Our starting design is a nanobody, modelled with its three CDR loops and part of its framework lying against the target, a Bacillales protein with a prolyl 4-hydroxylase alpha subunit Fe(2+) 2OG dioxygenase domain.

Here is the target: MIPKDIFVVDGFYSNPEQVRSFALRADYTNFGDEQNFPGAESEKSFFSSNHKETFEKLIGKPIITKPDEYVFGKFRYSTKEDFAHTKVHLDHGVEWTGIIYLTKDEDCRGGLGIYRHKKTGLNKAPELYELETYHCTDICEFDGKYVYPDSKKEDAWEKIYEIPLKFNRLILFQGSKYFHGITEQFGNSINDARLTQNFFFQEKLR

And here is the nanobody: QVQLQESGGGLVQAGGSLRLSCAASGNRYSLYVLGWYRQAPGKEREFVAAIKRDGRAFYADSVKGRFTISRDNAKNTVYLQMNSLKPEDTAVYYCASMSYQYWGQGTQVTVSS

This is the structural model for those sequences.
């Protein structure tokens, strides 16, 4: 069963074909394979107050949306030829990660994997009080010692859940706590490859 | 959009010091946690140090007490002061956004005995 703090919402947009058409025409920058996500990200963000309100309703808390500080509503795409520097990872500097899928259902492959780290036995990033067990004082130190070295090593991770890609599906989760990654690269161009709209934000009182 | 440029590497005798610099540009999210990693020949890239925007710093065990990371938020520059250098510190040192979005091209540090 998917954890209760991972929100999966189907039918997110009332007009998802228009949003996809917009994404297909956006201007993109491809950063190569030296980042945590494969492929390219749009130069402009696309969002409204409805995004903020919906996310607040889902998590039950007010949020901070600072588009000049956080990626909030940018599109990303990647093909089967695109790779990232890391595979299984944690998101740093944010608390929540939102992904809206814009790949058409006939082209969707794989999904978002949620993993257990075999060496530590952890299903999630350690809480502050657990860091001493790993001789760490902060999650960044833990990441450097345990997560980063194993990021691309498939045998280091056990996939606990996979949330499949689906057209017009939102996945909203704490990417700072769940070890996660893309399970499958596919497609030959933006038209049939993984195409998403991405959101990163924090809770207001943190 | 994020740009990271390292400088300050070079050749130094064991026991010596070097100061690396990383000029960074980008949004607050991508620059919230900045760090240094290193890669010696034939080895995997490893964590060295990281620093948050508020100045909290963290170190790998192998460099604690010898290396100091600092940042100047007004200049968006991160520094690594490396003292008491050992031959095993020989590596290419990379500046990184800890969001794993971006890496610099690296600067060579060579410590001779």
């Amino acid at each position: 069963m998917i954890p209760k703090d991972i929100f999966v919402v189907d039918g997110f947009y009332s007009n998802p074909e228009q949003v996809r058409s917009f994404a297909l025409r956006a201007d993109y920058t491809n950063f190569g394979d030296e980042q945590n996500f494969p492929g390219a990200e749009s130069e402009k963000s696309f969002f409204s107050s409805n995004h903020k309100e919906t996310f607040e309703k889902l998590i039950g808390k007010p949020i901070i949306t600072k588009p000049d500080e956080y990626v909030f509503g940018k599109f990303r795409y990647s093909t089967k030829e695109d790779f990232a520097h890391t595979k299984v990872h944690l998101d740093h500097g944010v608390e929540w990660t939102g992904i809206i899928y814009l790949t058409k259902d006939e082209d969707c492959r794989g999904g978002l994997g949620i993993y257990r780290h075999k060496k530590t036995g952890l299903n999630k990033a350690p809480e502050l009080y657990e860091l001493e067990t790993y001789h760490c004082t902060d999650i960044c130190e833990f990441d450097g010692k345990y997560v980063y070295p194993d990021s691309k090593k498939e045998d280091a991770w056990e996939k606990i859940y996979e949330i499949p890609l689906k057209f017009n599906r939102l996945i909203l989760f704490q990417g700072s706590k769940y070890f996660h990654g893309i399970t499958e690269q596919f497609g030959n161009s933006i038209n049939d490859a993984r195409l998403t709209q991405n959101f990163f934000f924090q809770e207001k009182l943190r | 959009q994020v740009q990271l440029q390292e400088s300050g590497g070079g050749l130094v005798q064991a026991g010596g010091s070097l100061r690396l610099s990383c000029a960074a540009s980008g949004n607050r999210y991508s620059l919230y946690v900045l760090g240094w990693y290193r890669q010696a020949p034939g080895k995997e890239r490893e964590f060295v140090a990281a620093i948050k925007r508020d100045g909290r710093a963290f170190y790998a065990d192998s460099v604690k007490g010898r290396f100091t990371i600092s940042r100047d938020n007004a200049k968006n520059t991160v520094y690594l002061q490396m003292n008491s250098l050992k031959p095993e510190d020989t590596a290419v040192y990379y500046c990184a956004s800890m969001s794993y979005q971006y890496w610099g091209q690296g600067t060579q540090v060579t410590v001779s005995s």

Every structure and binding outcome here is predicted, and none has been measured. Numbering runs sequentially along each chain, without an antibody scheme.

CDR1 lies along the target's Glu69, Tyr70 and Gly93. CDR2 meets the target's Asp138, while CDR3 reaches its Asn36, His92 and Asp143. The binder's framework residues Tyr37, Arg45 and Trp103 gather around the target's helical Tyr148. Each step alters the best design so far, which we call the baseline.

We begin with Tyr32Thr + Tyr100Ile. Tyr32, in CDR1, rests on the target's Gly93. Tyr100, in CDR3, lies against the target's Asn36, Thr86, Asp143 and Tyr148, hydrogen bonding to Asp143 and, backbone to backbone, to Asn36. The variant is predicted to bind worse, and the baseline stays. No reliable pose emerges; these beta-branched replacements may suit the loops poorly, though we cannot separate their effects.

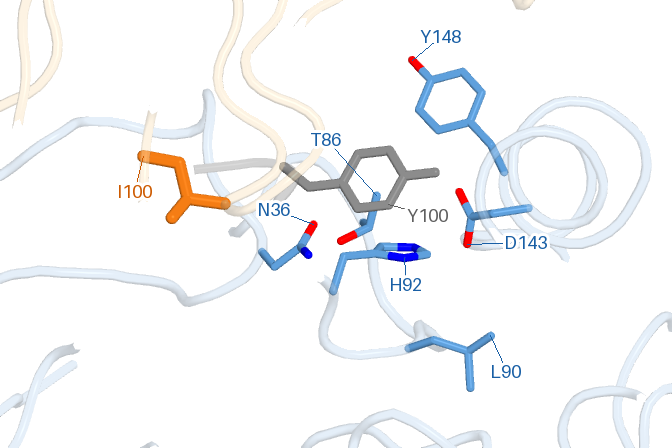
Tyr100Ile near the target's Asn36, Thr86, Asp143 and Tyr148, with the old side chain gray, the new one orange and target residues blue. Here and below, any dashes link polar atoms that lie close in one sampled model; the text counts only contacts that most of the models share.

Next, Tyr32Ser + Tyr100Gly replaces the same tyrosines, with those same contacts. Computed binding goes up, and this becomes the baseline. Ser32 only grazes the target's Gly93, and Gly100 its Phe37. The binder's Ser99 loses its hydrogen bond to the target's His92 backbone, but Gln101 gains one to the target's Asp91 and now pairs with the Asn36 backbone. Glycine may let CDR3 settle in a way isoleucine cannot, although the credit belongs to the pair.

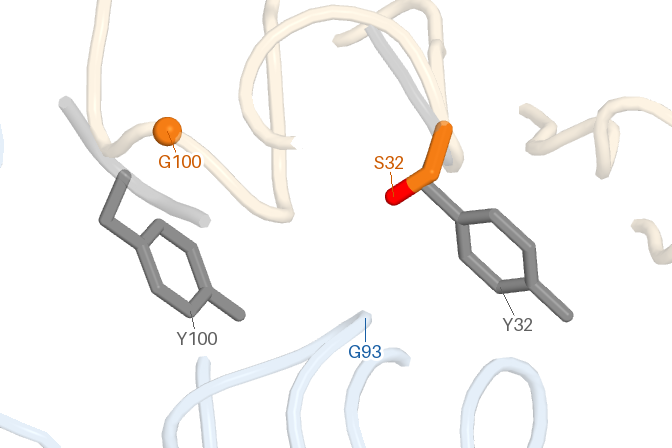
Tyr100Gly + Tyr32Ser with the target's Gly93, the old binder laid onto the new pose.

Met98Gly removes a CDR3 side chain that sits against the target's His92. The result is a large predicted loss, with no dependable placement of the binder. Methionine's long, flexible, nonpolar chain probably supplies packing that glycine cannot.

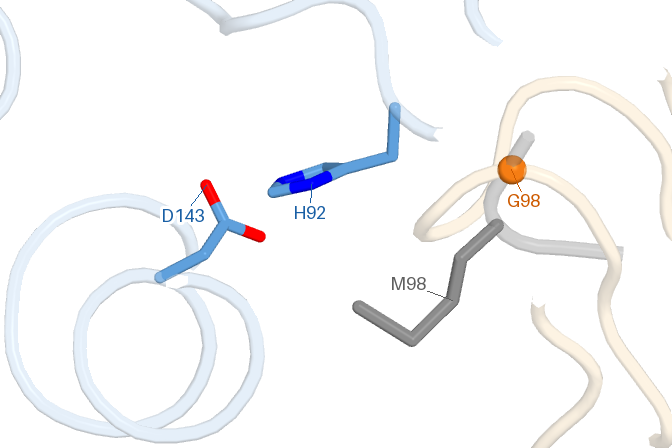
Met98Gly beside the target's His92 and Asp143.

Tyr59Arg + Met98Thr pairs another change at that His92 contact with one in CDR2, where Tyr59 just brushes the target's Glu141. This design is predicted to bind much worse, and its pose is uncertain. Threonine may be too short to stand in for methionine, but the arginine could contribute too.

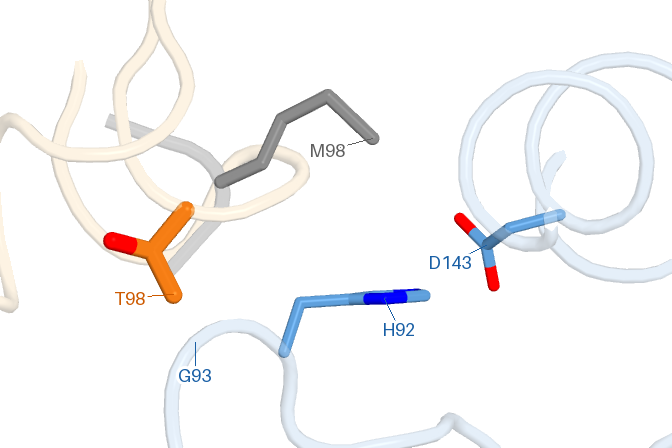
Met98Thr with the target's His92, Gly93 and Asp143.

Now consider Gln101Val in CDR3. The glutamine lies against the target's Asn36 and Phe37, pairs with the Asn36 backbone and hydrogen bonds to Asp91. Computed binding goes down. Valine keeps the Asn36 interactions but gives up Phe37 and Asp91, and the binder's Trp103 loses its hydrogen bond to Asn36. This position seems to need more reach, or a hydrogen-bonding group, and valine offers neither.

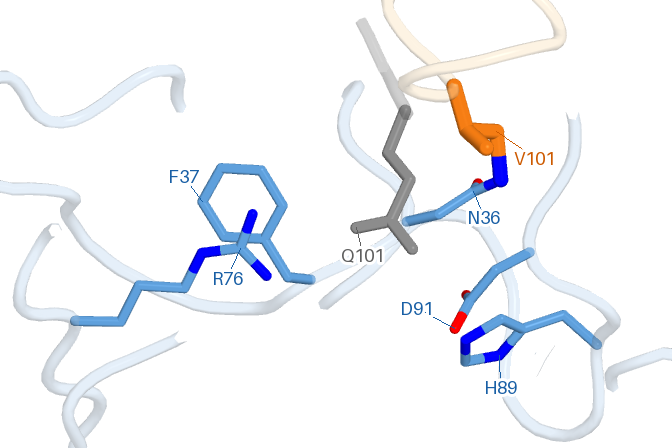
Gln101Val among the target's Asn36, Phe37 and Asp91.

In Tyr29Ser + Phe58Trp, two aromatic residues change. Tyr29, in CDR1, pairs its backbone with the target's Glu69 and lays its ring against Tyr70, Val71, Gly93, Val94 and Phe200. Phe58, in CDR2, rests on the target's Asp138. We get a large predicted loss and no trustworthy pose. Tryptophan might crowd its site, or serine might suit CDR1 badly; this step cannot tell us which.

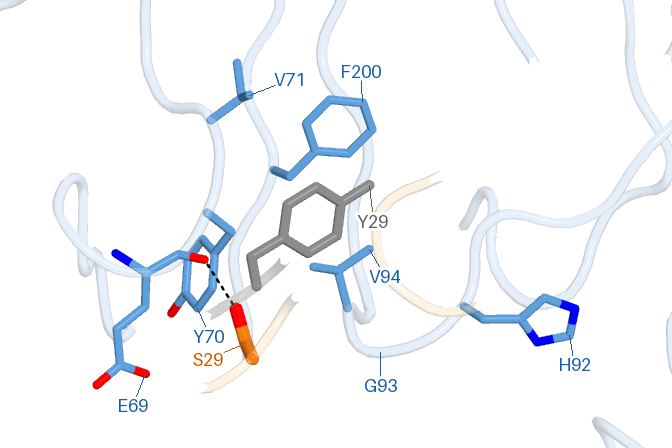
Tyr29Ser with the target's Glu69, Tyr70, Val71, Val94 and Phe200.

Phe58Leu alters just the ring that rests on the target's Asp138. Computed binding falls sharply, and the complex cannot be placed with confidence. Leucine is still hydrophobic, so phenylalanine's flat shape and particular size are probably what matter.

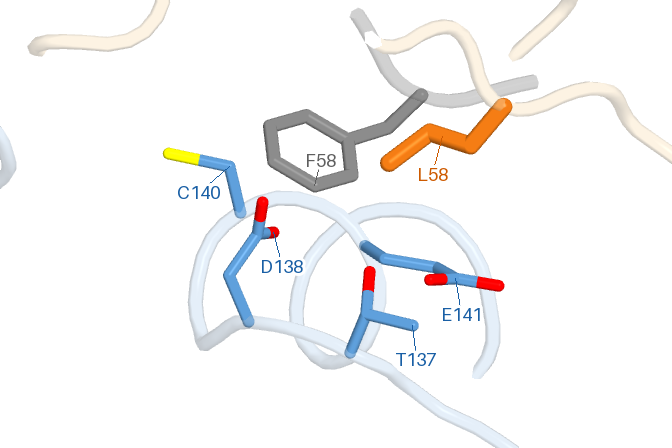
Phe58Leu near the target's Asp138, Cys140 and Glu141.

Back in CDR3, Tyr102Leu replaces a residue that touches the target's Phe31 and Phe37 and hydrogen bonds to its Glu41. Predicted binding is about the same, and we keep the tyrosine. Leucine merely skims the target's Asn36, while the binder's Arg45, Gln101 and Trp103 lose contacts with the target's His85, Asp91 and Gln35, respectively. The contacts do not explain why this costs so little.

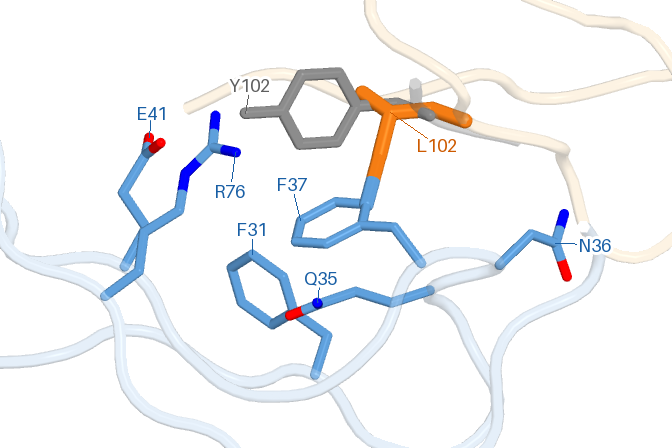
Tyr102Leu with the target's Phe31, Asn36, Phe37 and Glu41.

Tyr59Arg + Met98Gln returns to the tyrosine near the target's Glu141 and the methionine on its His92. The pair is predicted to bind far worse, with no convincing pose. Glutamine is nearly as long as methionine but polar, so nonpolar character may count here. Because Arg59 comes along again, that remains tentative.

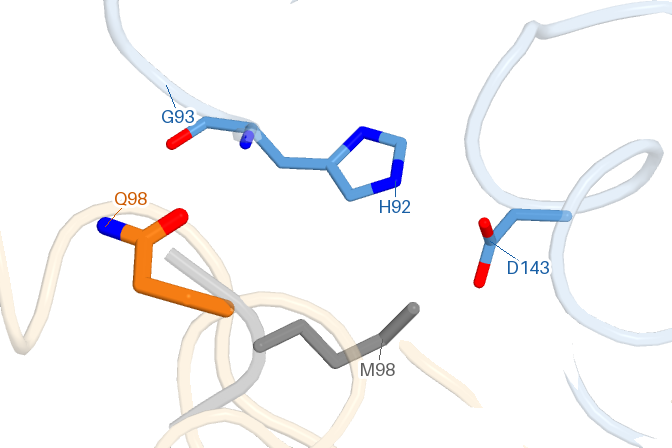
Met98Gln beside the target's His92, Gly93 and Asp143.

With Lys52Tyr, we change a CDR2 residue that forms a salt bridge to the target's Asp138. A large predicted loss follows, and the binder's position becomes uncertain. Tyrosine is neutral and bulky, so the likely cost is the missing positive charge against this acidic patch.

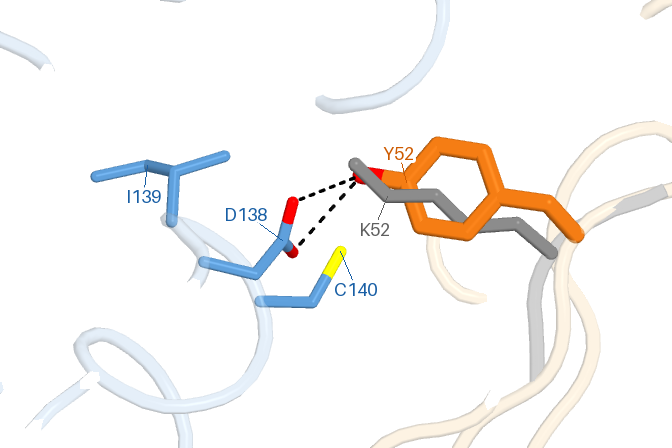
Lys52Tyr next to the target's Asp138, Ile139 and Cys140.

Tyr29Gly takes away the CDR1 ring that lies against the target's Tyr70, Val71, Gly93, Val94 and Phe200, at the residue paired with the Glu69 backbone. It is predicted to bind better and becomes the baseline. The backbone hydrogen bond survives, while all the ring's packing disappears. Contacts alone do not explain the gain. Perhaps glycine allows a more comfortable loop conformation, a freedom the earlier serine would not provide.

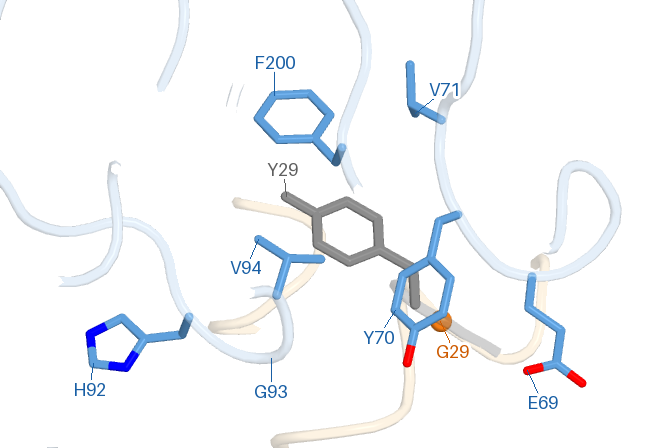
Tyr29Gly with the target's Glu69, Tyr70, Val71, Val94 and Phe200.

Ser99Asn enlarges a CDR3 residue that lightly touches the target's His92 and Gly93. Computed binding goes down. Asparagine now presses against His92, and the binder's Val33 and Phe58 gain contacts with the target's Cys140 and Glu141. A like-charge approach between binder Asp61 and target Glu141 also disappears. These changes look favorable, so they leave the loss unexplained.

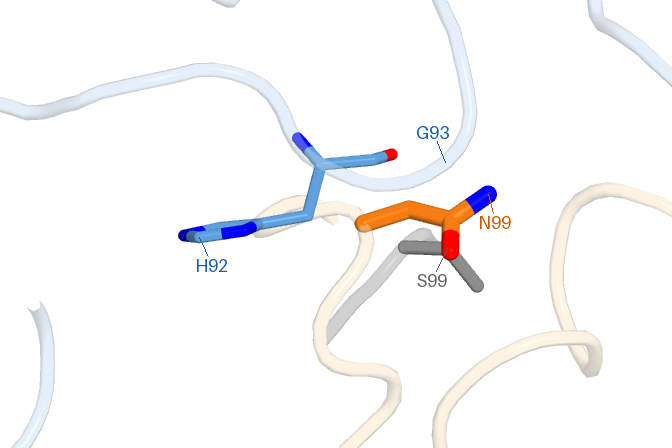
Ser99Asn beside the target's His92 and Gly93.

Then comes Tyr59His + Gln101Trp. Tyr59 still hardly meets the target's Glu141, and Gln101 now lies against the target's Asn36, paired with its backbone. This is a predicted gain, and we carry both substitutions forward. His59 remains peripheral, but Trp101 moves to the target's Thr86, His89 and Asp143 and hydrogen bonds to the Leu90 backbone.

Elsewhere, the binder's Val33 meets the target's His92, Met98 pairs with that residue's backbone, and Gln1 bonds to the target's Glu41 backbone. The binder gives up Arg45's salt bridge to Glu34 and Trp103's hydrogen bond to Asn36. Tryptophan's broad ring and NH donor plausibly drive the gain, though neither substitution is tested alone.

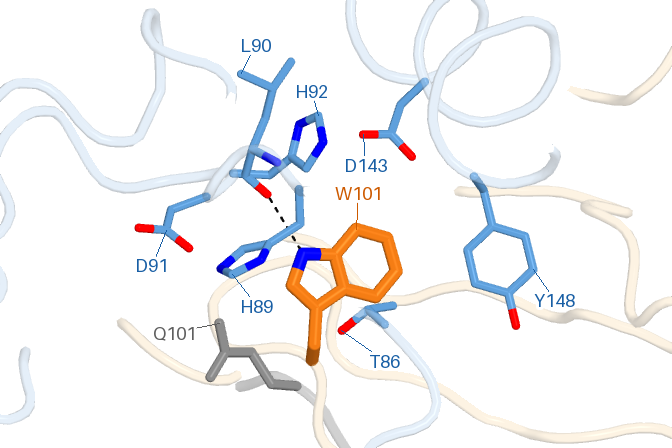
Gln101Trp among the target's Thr86, His89, Leu90 and Asp143.

Ser32Tyr restores the original CDR1 residue where serine is only glancing off the target's Gly93. The variant is predicted to bind worse. Tyrosine rests on Gly93 again, the binder's Val33 reaches the target's Cys140, and Trp101 picks up the target's Asn36. However, the binder's Arg56 loses its salt bridge to the target's Asp138. The larger ring may nudge the binder into a less favorable seat.

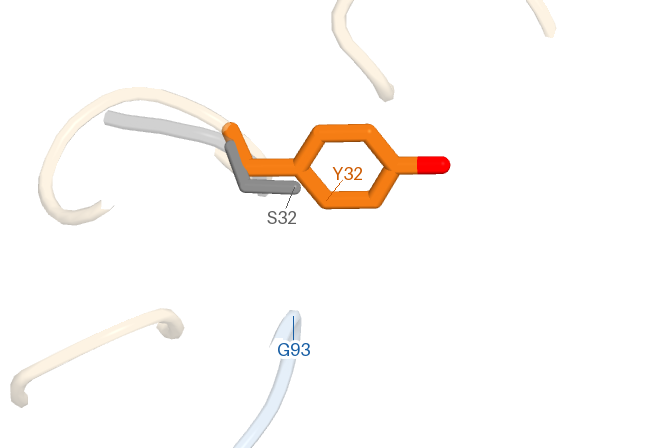
Ser32Tyr next to the target's Gly93.

Arg28Phe + Gly29Lys changes neighbors in CDR1. Arg28 lies against the target's Glu69, forms a salt bridge with it and pairs with the Asp68 backbone; Gly29 pairs with the Glu69 backbone. Computed binding drops steeply. Phe28 scarcely reaches Asp68, and Lys29 touches Glu69 and Tyr70 without restoring the salt bridge or backbone bonds. The binder's Gln1 also loses its hold, despite new contacts from Arg45, Trp101 and Trp103. Losing the polar attachment of CDR1 probably outweighs those additions.

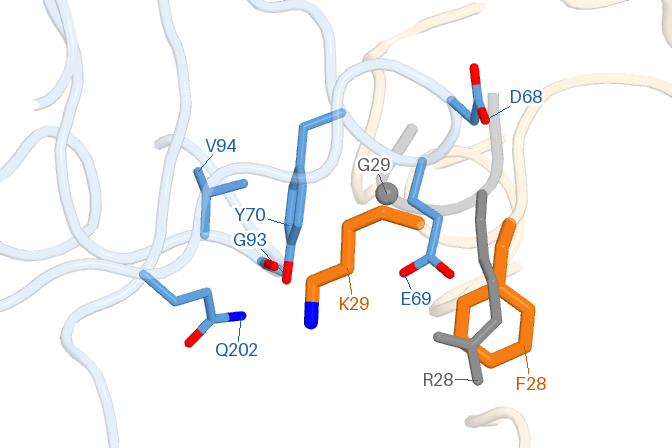
Gly29Lys + Arg28Phe with the target's Asp68, Glu69 and Tyr70.

Tyr102Val revisits a CDR3 ring that, in this baseline, rests on the target's Phe37 and hydrogen bonds to both Glu41 and Arg76. The predicted loss is large. Valine touches the target's Gln35 instead. The binder's Trp101 gains the target's His92, but Asn27, Arg56 and Met98 lose the target's Tyr70, Asp138 and Asp143, respectively. Since leucine was tolerated earlier, either the tyrosine matters more in this arrangement or short, beta-branched valine fits especially poorly.

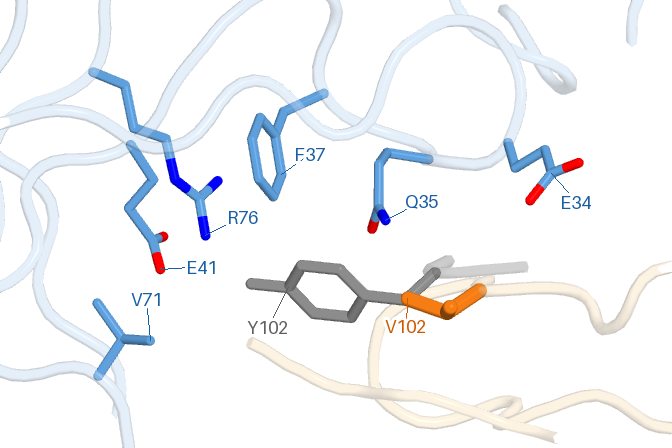
Tyr102Val near the target's Gln35, Phe37, Glu41 and Arg76.

In Val33Gln + Trp101Asn, the CDR1 valine starts out against the target's His92. The tryptophan lies against the target's Thr86, His89 and Asp143, bonded to the Leu90 backbone. This design is predicted to bind much worse and has no reliable pose. Both substitutions trade nonpolar surface for a polar amide, and either could undo the packing.

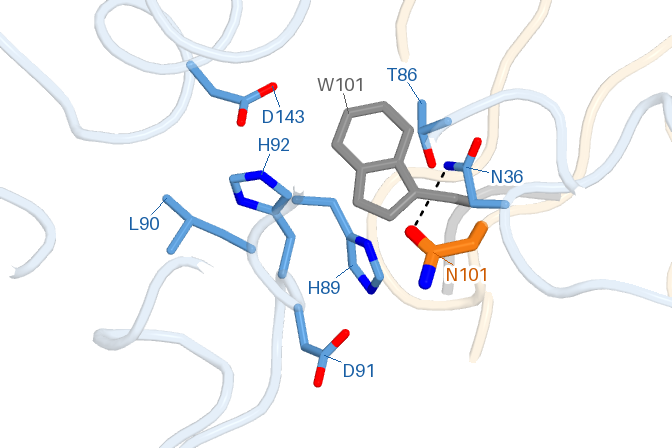
Trp101Asn with the target's Thr86, His89, Leu90 and Asp143.

Phe58Leu + Tyr102Glu replaces the CDR2 ring on the target's Asp138 and Glu141, along with the CDR3 ring that meets its Phe37, Glu41 and Arg76. Computed binding goes far down, and the pose is again uncertain. Glutamate might be repelled by the target's Glu41, but Phe58Leu alone already brought a large predicted loss, so its own effect is unknown.

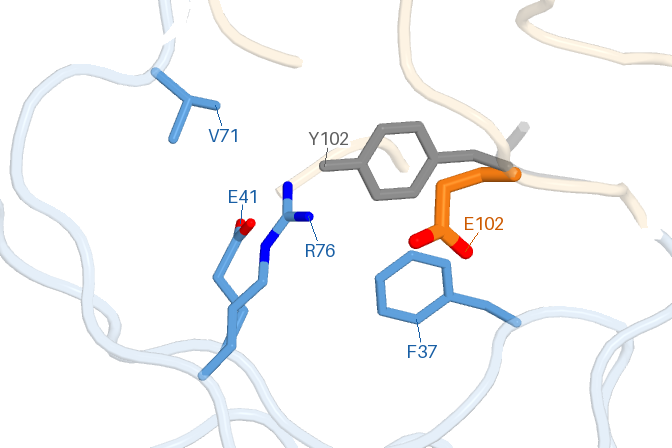
Tyr102Glu near the target's Phe37, Glu41 and Arg76, the variant laid onto the earlier design's pose.

The best design overall therefore carries Tyr29Gly + Tyr32Ser + Tyr59His + Tyr100Gly + Gln101Trp. It is predicted to bind far better than the starting nanobody, with a confidently modelled interface.

Its sequence is: QVQLQESGGGLVQAGGSLRLSCAASGNRGSLSVLGWYRQAPGKEREFVAAIKRDGRAFHADSVKGRFTISRDNAKNTVYLQMNSLKPEDTAVYYCASMSGWYWGQGTQVTVSS

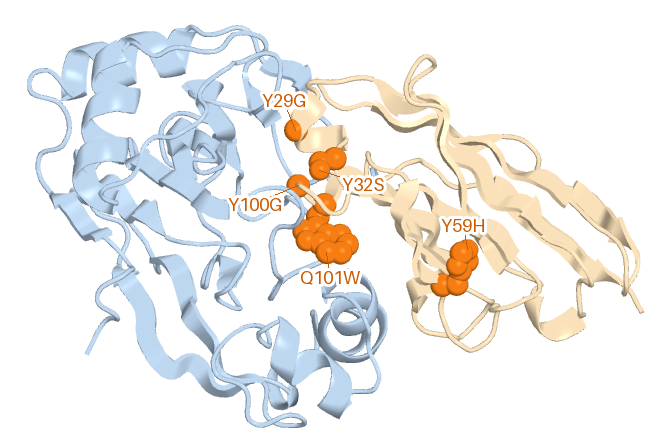
The whole final complex, with the target pale blue, the binder pale orange and the side chains that differ from the start as orange spheres.

So what does this target want from a binder? The predictions favor a CDR3 with long, nonpolar Met98 against the target's His92, broad Trp101 against its Thr86, His89 and Asp143, and Tyr102 reaching its Glu41 and Arg76. They favor positive charge facing acidic residues: the binder's Lys52 and Arg56 at Asp138, and Arg28 at Glu69. Position 58 appears to need phenylalanine's flat ring. The framework's Tyr37, Arg45 and Trp103 still surround the target's Tyr148, although no step substitutes them.

Between these anchors, the predictions favor small residues: Gly29, which keeps its backbone bond to the target's Glu69, along with Ser32, Ser99 and Gly100, the last tested only in combination. They argue against stripping the side chain from 98, putting valine at 101 or 102, giving up the charge at 52, or adding bulk at 32 or 99 merely to touch more of the target.